Designing a minibinder for a cellulose synthase operon C domain

The binder covers a stretch of beta sheet on its target, a cellulose synthase operon C C-terminal domain-containing protein from Hyphomicrobiales. The target's last strand offers backbone hydrogen bonds, flanked by hydrophobic side chains and scattered charges. All the structures and effects described here come from computed predictions of the interface, not from measurements.

Target sequence: MRLTLETWTDLSKRLFLSADASYGSAFQEYWELTRIGYRLGNVFAVGLEGGILGNQEYDAGRGGGFVRGTFKALEATLSGGFTGDYLLSEPSGYVALNLYRSF

Starting binder: SKFFLFFLQLQRTENHIQVPVLFIFFPDDGDDEEAKEQLKEVLEFLLKLIEVIADPDAPPDETAEKLKKIQREMMEEFRRRRQ

In silico complex, binder last:
Amino acid sequence: MRLTLETWTDLSKRLFLSADASYGSAFQEYWELTRIGYRLGNVFAVGLEGGILGNQEYDAGRGGGFVRGTFKALEATLSGGFTGDYLLSEPSGYVALNLYRSF
Amino acid sequence: SKFFLFFLQLQRTENHIQVPVLFIFFPDDGDDEEAKEQLKEVLEFLLKLIEVIADPDAPPDETAEKLKKIQREMMEEFRRRRQ
Repeated sequence: MRLTLETWTDLSKRLFLSADASYGSAFQEYWELTRIGYRLGNVFAVGLEGGILGNQEYDAGRGGGFVRGTFKALEATLSGGFTGDYLLSEPSGYVALNLYRSF
Repeated sequence: SKFFLFFLQLQRTENHIQVPVLFIFFPDDGDDEEAKEQLKEVLEFLLKLIEVIADPDAPPDETAEKLKKIQREMMEEFRRRRQ
């Protein structure tokens, strides 16, 4: 079983806000990610992101920045930042890549 | 050991493929050579994914199969490192 929610809103010509969530495999894995972004033209955008993720073994939050490139049929978003629960004395780091290809 | 690969489910429809990949890493305690080698392997993995998904001449079925192969290989490599 899989549920996906994707939303976005243009706040201006350059600013946008998006919120995405996915839940899968009967509570085995979930994630939510909210982003605020700034368009640098037709190809690139940069911004900040925050969200939650987890499965039956752990739950974590994350926060960081992203850069996105849009190249005809390919969209690539590279992000990185810090993740962990609220009680960690030293936060863990993360790097994420989302590749989206149209045919 | 210092890296956690979280390869979200590959999503495929007739019109698109989405490949979400997440790496979580913990602060290193001083083993710079191991961390450097792990980073190199992560970069090589990401480049392989990009090369496959960006190929304009490959059809969707071929692209999806190549991506699944890369996913399996990397998950097996990370499992071996966890011992």

The binder's second strand pairs with the target from G93 to F103, while its first strand and helices add side-chain contacts. Every swap is in the binder, and each variant is compared with the reference, the best design so far.

What happens with L22Y and F26M, where the second strand's L22 rests on target Y94 and A96, and F26 on target S92? Predicted binding holds level. The tyrosine trades target Y94 for R62, and the methionine only grazes S92.

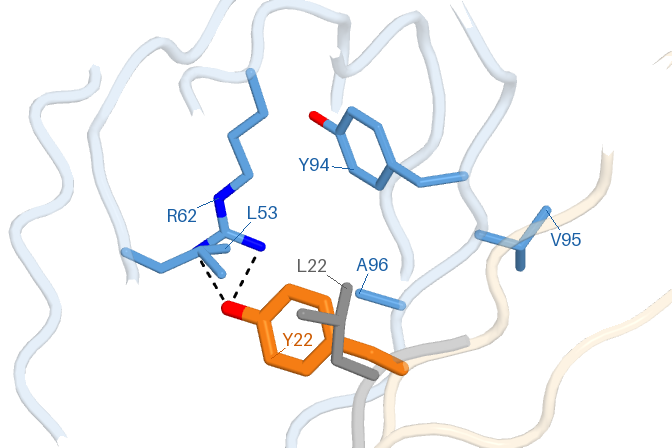
L22Y beside target L53, R62, Y94, V95 and A96, with the old side chain gray, the new one orange and target residues blue. Dashes in these pictures mark polar contacts in a single prediction; the discussion ignores those that don't recur across predictions.

Binder Q9, in the first strand, hydrogen-bonds to target R2, and binder F23 pairs with the backbone of target V95. How do Q9R and F23H fare? They bring a predicted loss. No reliable bound arrangement emerges, so contacts cannot explain it.

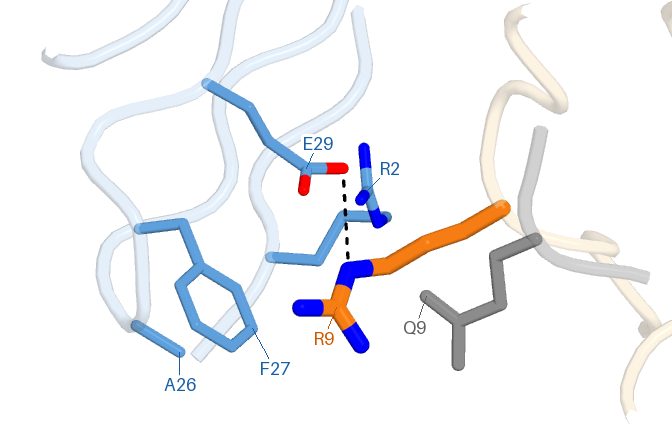
Q9R with target R2, A26, F27 and E29.

What about F23Y and F26R, at those contacts with target V95 and S92, plus L49I, where the first helix brushes target L99? Little changes in the prediction. The backbone pairing survives and the arginine forms a salt bridge with target E90, but binder I50 leaves target L99, perhaps offsetting it.

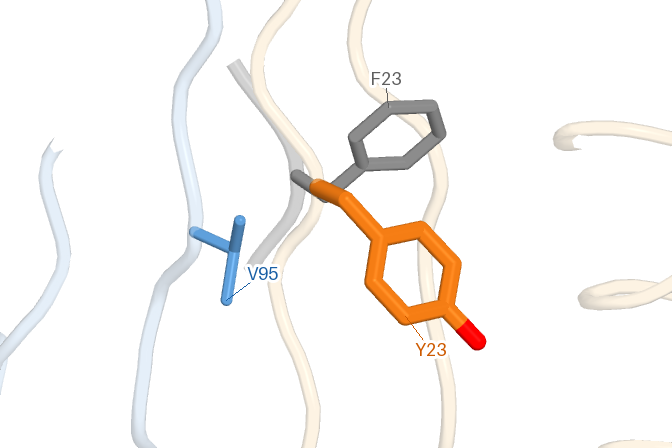
F23Y opposite target V95.

In the helices, binder I53 lies against target L99 and R101, and P60 against target F103. What do I53M and P60L do? They are predicted to boost binding, and this variant becomes the reference. Methionine keeps the old contacts and adds target L74 and Y100, while leucine stays on F103. A longer, flexible side chain plausibly fills this patch better, though neither swap is tested alone.

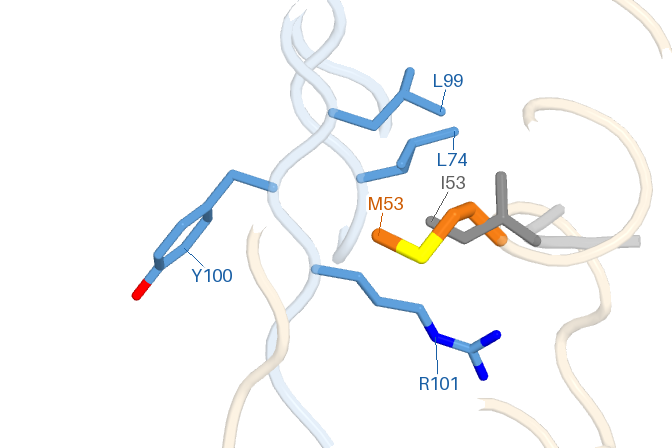
I53M with target L74, L99, Y100 and R101.

Binder L22 now touches target L53 and Y94, I24 meets target T83, and F26 skims target S92. Do L22F, I24T and F26H matter? Together they leave predicted binding much the same. Phenylalanine meets target R62, Y94 and A96, and histidine hydrogen-bonds to S92. Threonine's fainter contact with T83 and the loss of binder Q9's bond to target R2 may cancel any benefit.

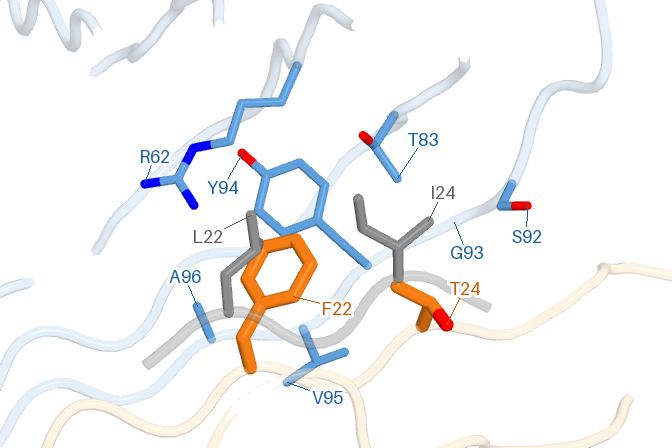
L22F and I24T near target R62, T83, Y94 and A96.

How does F7L, where the first strand leans on target L53 and Y58, combine with L22K, at the contact with target L53 and Y94? The pair is predicted to diminish binding. The new leucine finds no steady partner, the lysine sits near target R62, and binder Q9 loses its bond to target R2. Lost aromatic packing and repulsion between positive charges could both contribute.

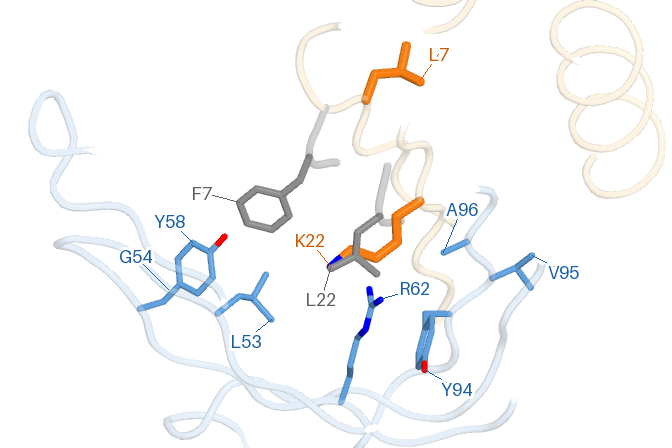
L22K and F7L near target L53, Y58, R62 and Y94.

Binder Q9 bonds to target R2, L49 grazes target L99, and T63 rests on target F103. What follows from Q9R, L49Y and T63I? The result is a predicted loss. Arginine makes a salt bridge with target E29 but lies near the positive R2, and isoleucine adds target R101. Repulsion may outweigh these additions, although binder I50 also loses target L97.

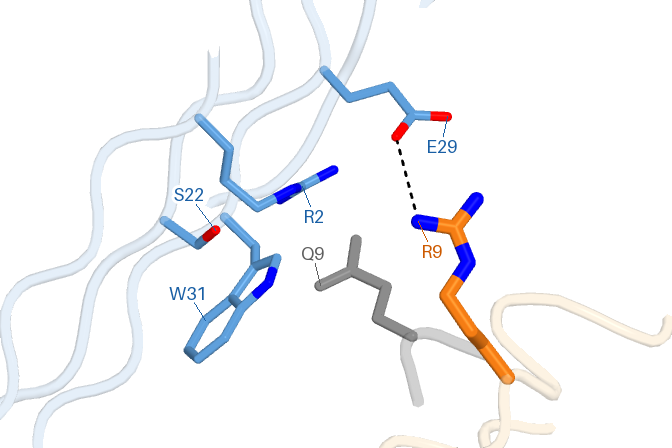
Q9R among target R2, S22, E29 and W31.

Binder P20 lightly touches target L97 and N98, F26 skims target S92, and D32, in the first helix, has no steady partner. Where do P20D, F26K and D32P lead? They bring a large predicted gain and become part of the reference. The aspartate lies against target W31 and hydrogen-bonds to target N98, which binder Q18 releases. Binder F6, F7 and V19 gain contacts with target G54, W31 and L99, respectively. The lysine and proline hardly engage the target, so P20D is the likeliest cause, but it is never isolated.

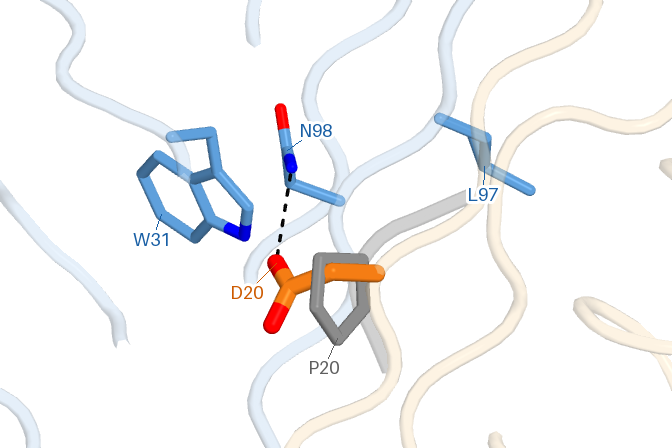
P20D with target W31, L97 and N98.

Binder I17 and V19 pair with the backbone of target R101 and L99, their side chains covering target F103 and L99. What comes of I17L and V19L? Predicted binding stays about even. Both leucines keep those contacts, as might be expected of similar hydrophobic residues, and binder H16 adds a hydrogen bond to target S102.

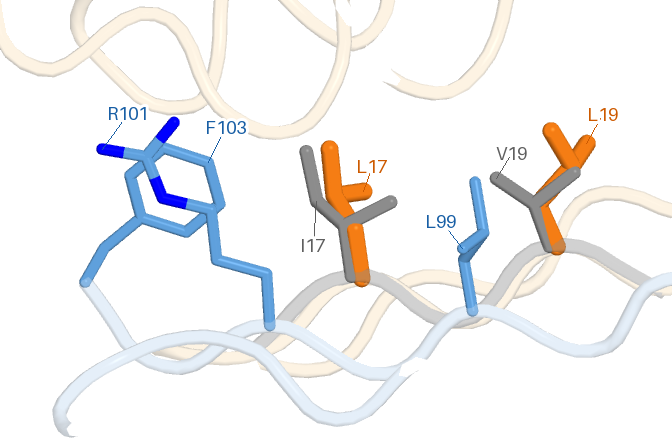
I17L and V19L along target L99, R101 and F103.

And L46I, P59S and E65A, given that binder L46 sits on target L97, P59 brushes target F103, and E65 has no steady contact? There is no clear predicted change. Isoleucine still covers L97, now joined by binder L49, and the other two positions remain peripheral.

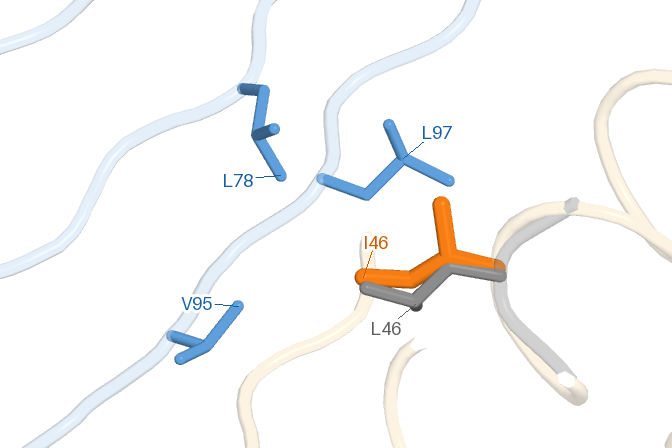
L46I near target L78, V95 and L97.

What if L46I, on target L97, comes instead with T13G, in a loop without steady contact, and Q18D, where glutamine skims target E6, L99 and Y100? The prediction barely moves. Aspartate bonds to target N98 and meets Y100, but approaches the negative E6. That repulsion, with lost packing by binder V19 and I50, may balance the new contacts.

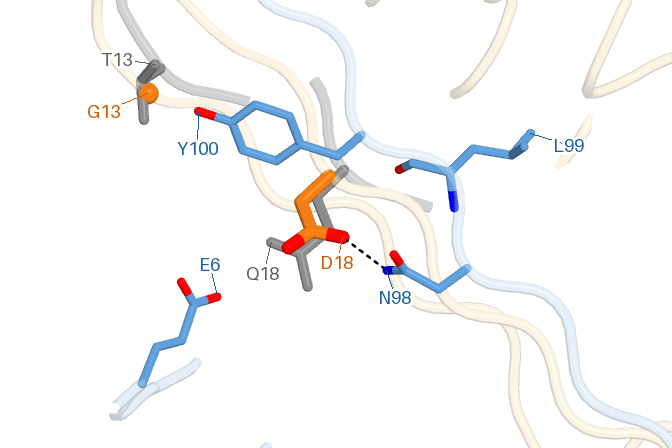
Q18D and T13G with target E6, N98, L99 and Y100.

Binder I17 covers target F103, and V21 both pairs with and rests on target L97. Do I17M and V21L shift anything? Modelled binding is essentially unchanged. Backbone bonds and packing persist, suggesting some freedom in hydrophobic shape here.

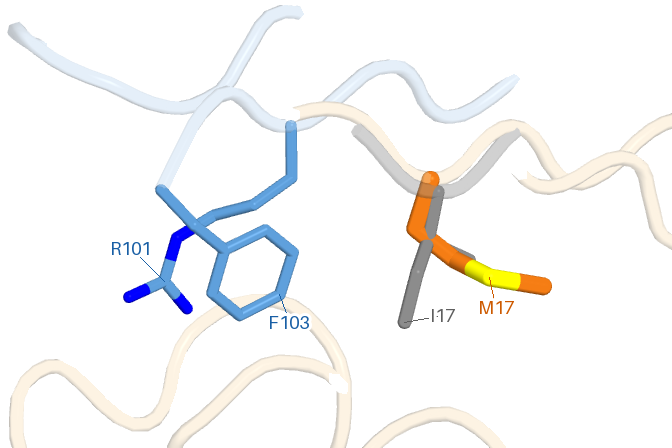
I17M beside target R101 and F103.

How about I24Y, at the contact with target T83, and A58D, in a loop grazing target R101 and F103? This variant is predicted to match the reference. Tyrosine moves to target Y58, apparently exchanging one contact for a comparable one, and binder L22 picks up target R62.

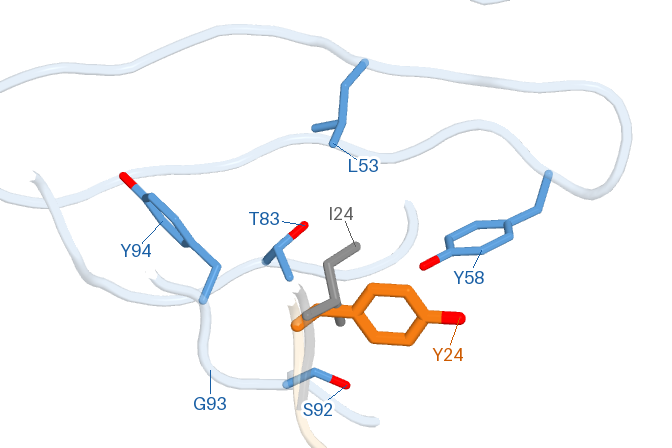
I24Y near target L53, Y58, T83 and Y94.

What if I17L and V19L, over target F103 and L99, are joined by P59S, in the loop skimming F103? Neither a gain nor a loss is predicted. The strand contacts hold, and binder R82 gains a salt bridge with target E57, while binder M53 stops packing against target R101.

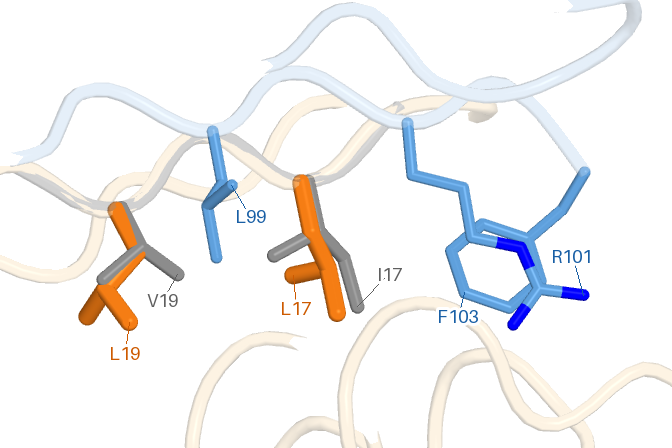
I17L and V19L facing target L99, R101 and F103.

Binder V19 lies on target L99, and loop residue P56 just reaches target R101. What do V19M and P56M offer? Predicted binding remains similar. Binder M56 spreads over target K72, A73 and R101, but binder positions 19 and 21 lose their packing on target L99 and L97, possibly an even trade.

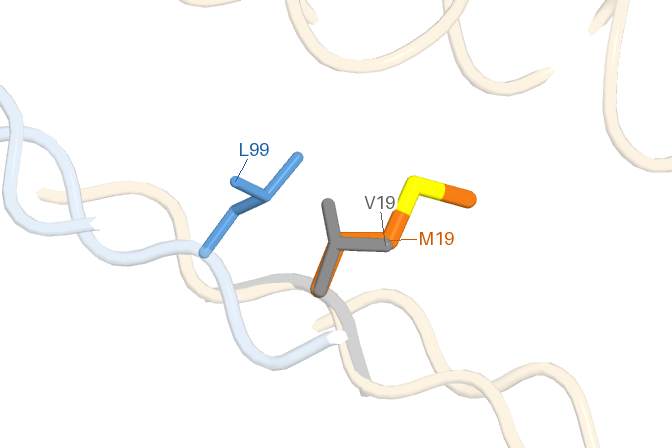
V19M opposite target L99.

Binder V21 rests on target L97, and F25 on target G93 and Y94. How does the strand take V21W and F25Y? These swaps are predicted to diminish binding. The backbone bonds remain, but tryptophan loses L97 and tyrosine loses Y94, while binder F6 and Q9 also shed contacts. Since leucine is tolerated at position 21, tryptophan may be too bulky, though the tyrosine could share the blame.

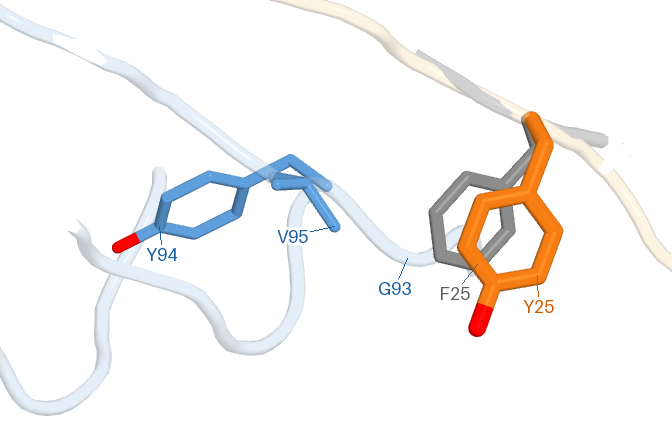
F25Y with target G93, Y94 and V95.

Binder Q11 lies against target R2, and L49 lightly touches target L97 and L99. What is the effect of Q11N and L49N? A large predicted loss follows. Neither asparagine holds a steady contact, binder V21 and L46 leave target L97, and binder L22 leaves target L53. The shorter side chain at 11 may fall short of R2, and a polar one at 49 may unsettle the hydrophobic cluster, but the two effects cannot be separated.

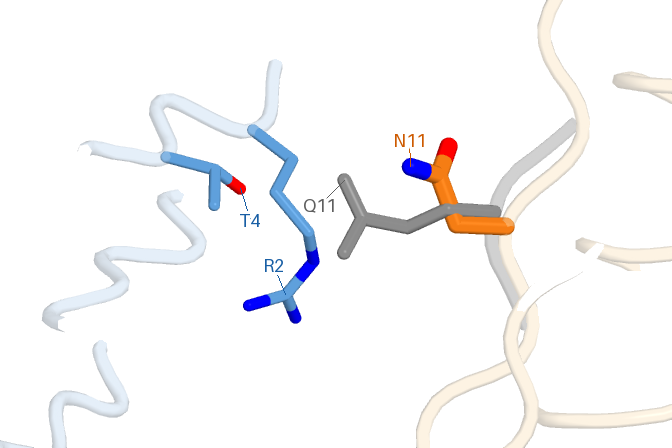
Q11N near target R2 and T4.

The best design carries I53M, P60L, P20D, F26K and D32P, with a confidently modelled interface and a large predicted gain over the start.

Final binder: SKFFLFFLQLQRTENHIQVDVLFIFKPDDGDPEEAKEQLKEVLEFLLKLIEVMADPDAPLDETAEKLKKIQREMMEEFRRRRQ

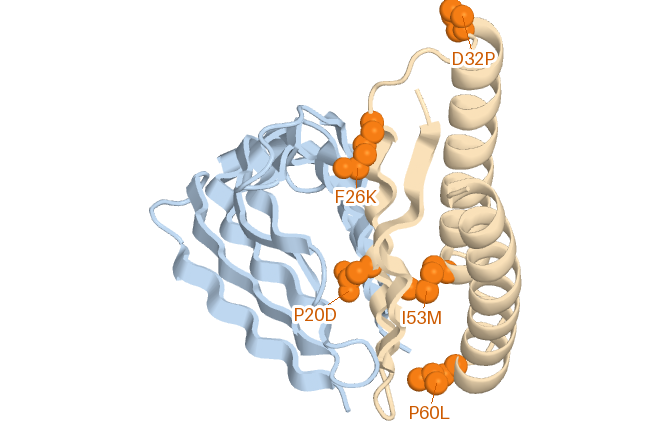
The final complex, with the target pale blue, the binder pale orange and side chains that differ from the start as orange spheres.

What, then, does this target want? The predictions favor a binder strand whose odd positions from 15 to 25 pair with the backbone of the target's last strand. Medium-sized hydrophobic side chains suit binder positions 17, 19 and 21, backed by L46, I50, M53 and L60 over target L97, L99 and F103. On the sheet's other face, the favored design sets binder D20 by target W31 and N98, aromatics at 6 and 7, and glutamines at 9 and 11 by target R2. Binder position 22 accepts leucine or an aromatic, while 24 and 26 tolerate variety.

Although the swaps all come in combinations, the predictions argue against positive charges at binder positions 9 and 22, near target arginines, and against smaller residues at 7 and 11, tryptophan with tyrosine at 21 and 25, and a small polar residue at 49.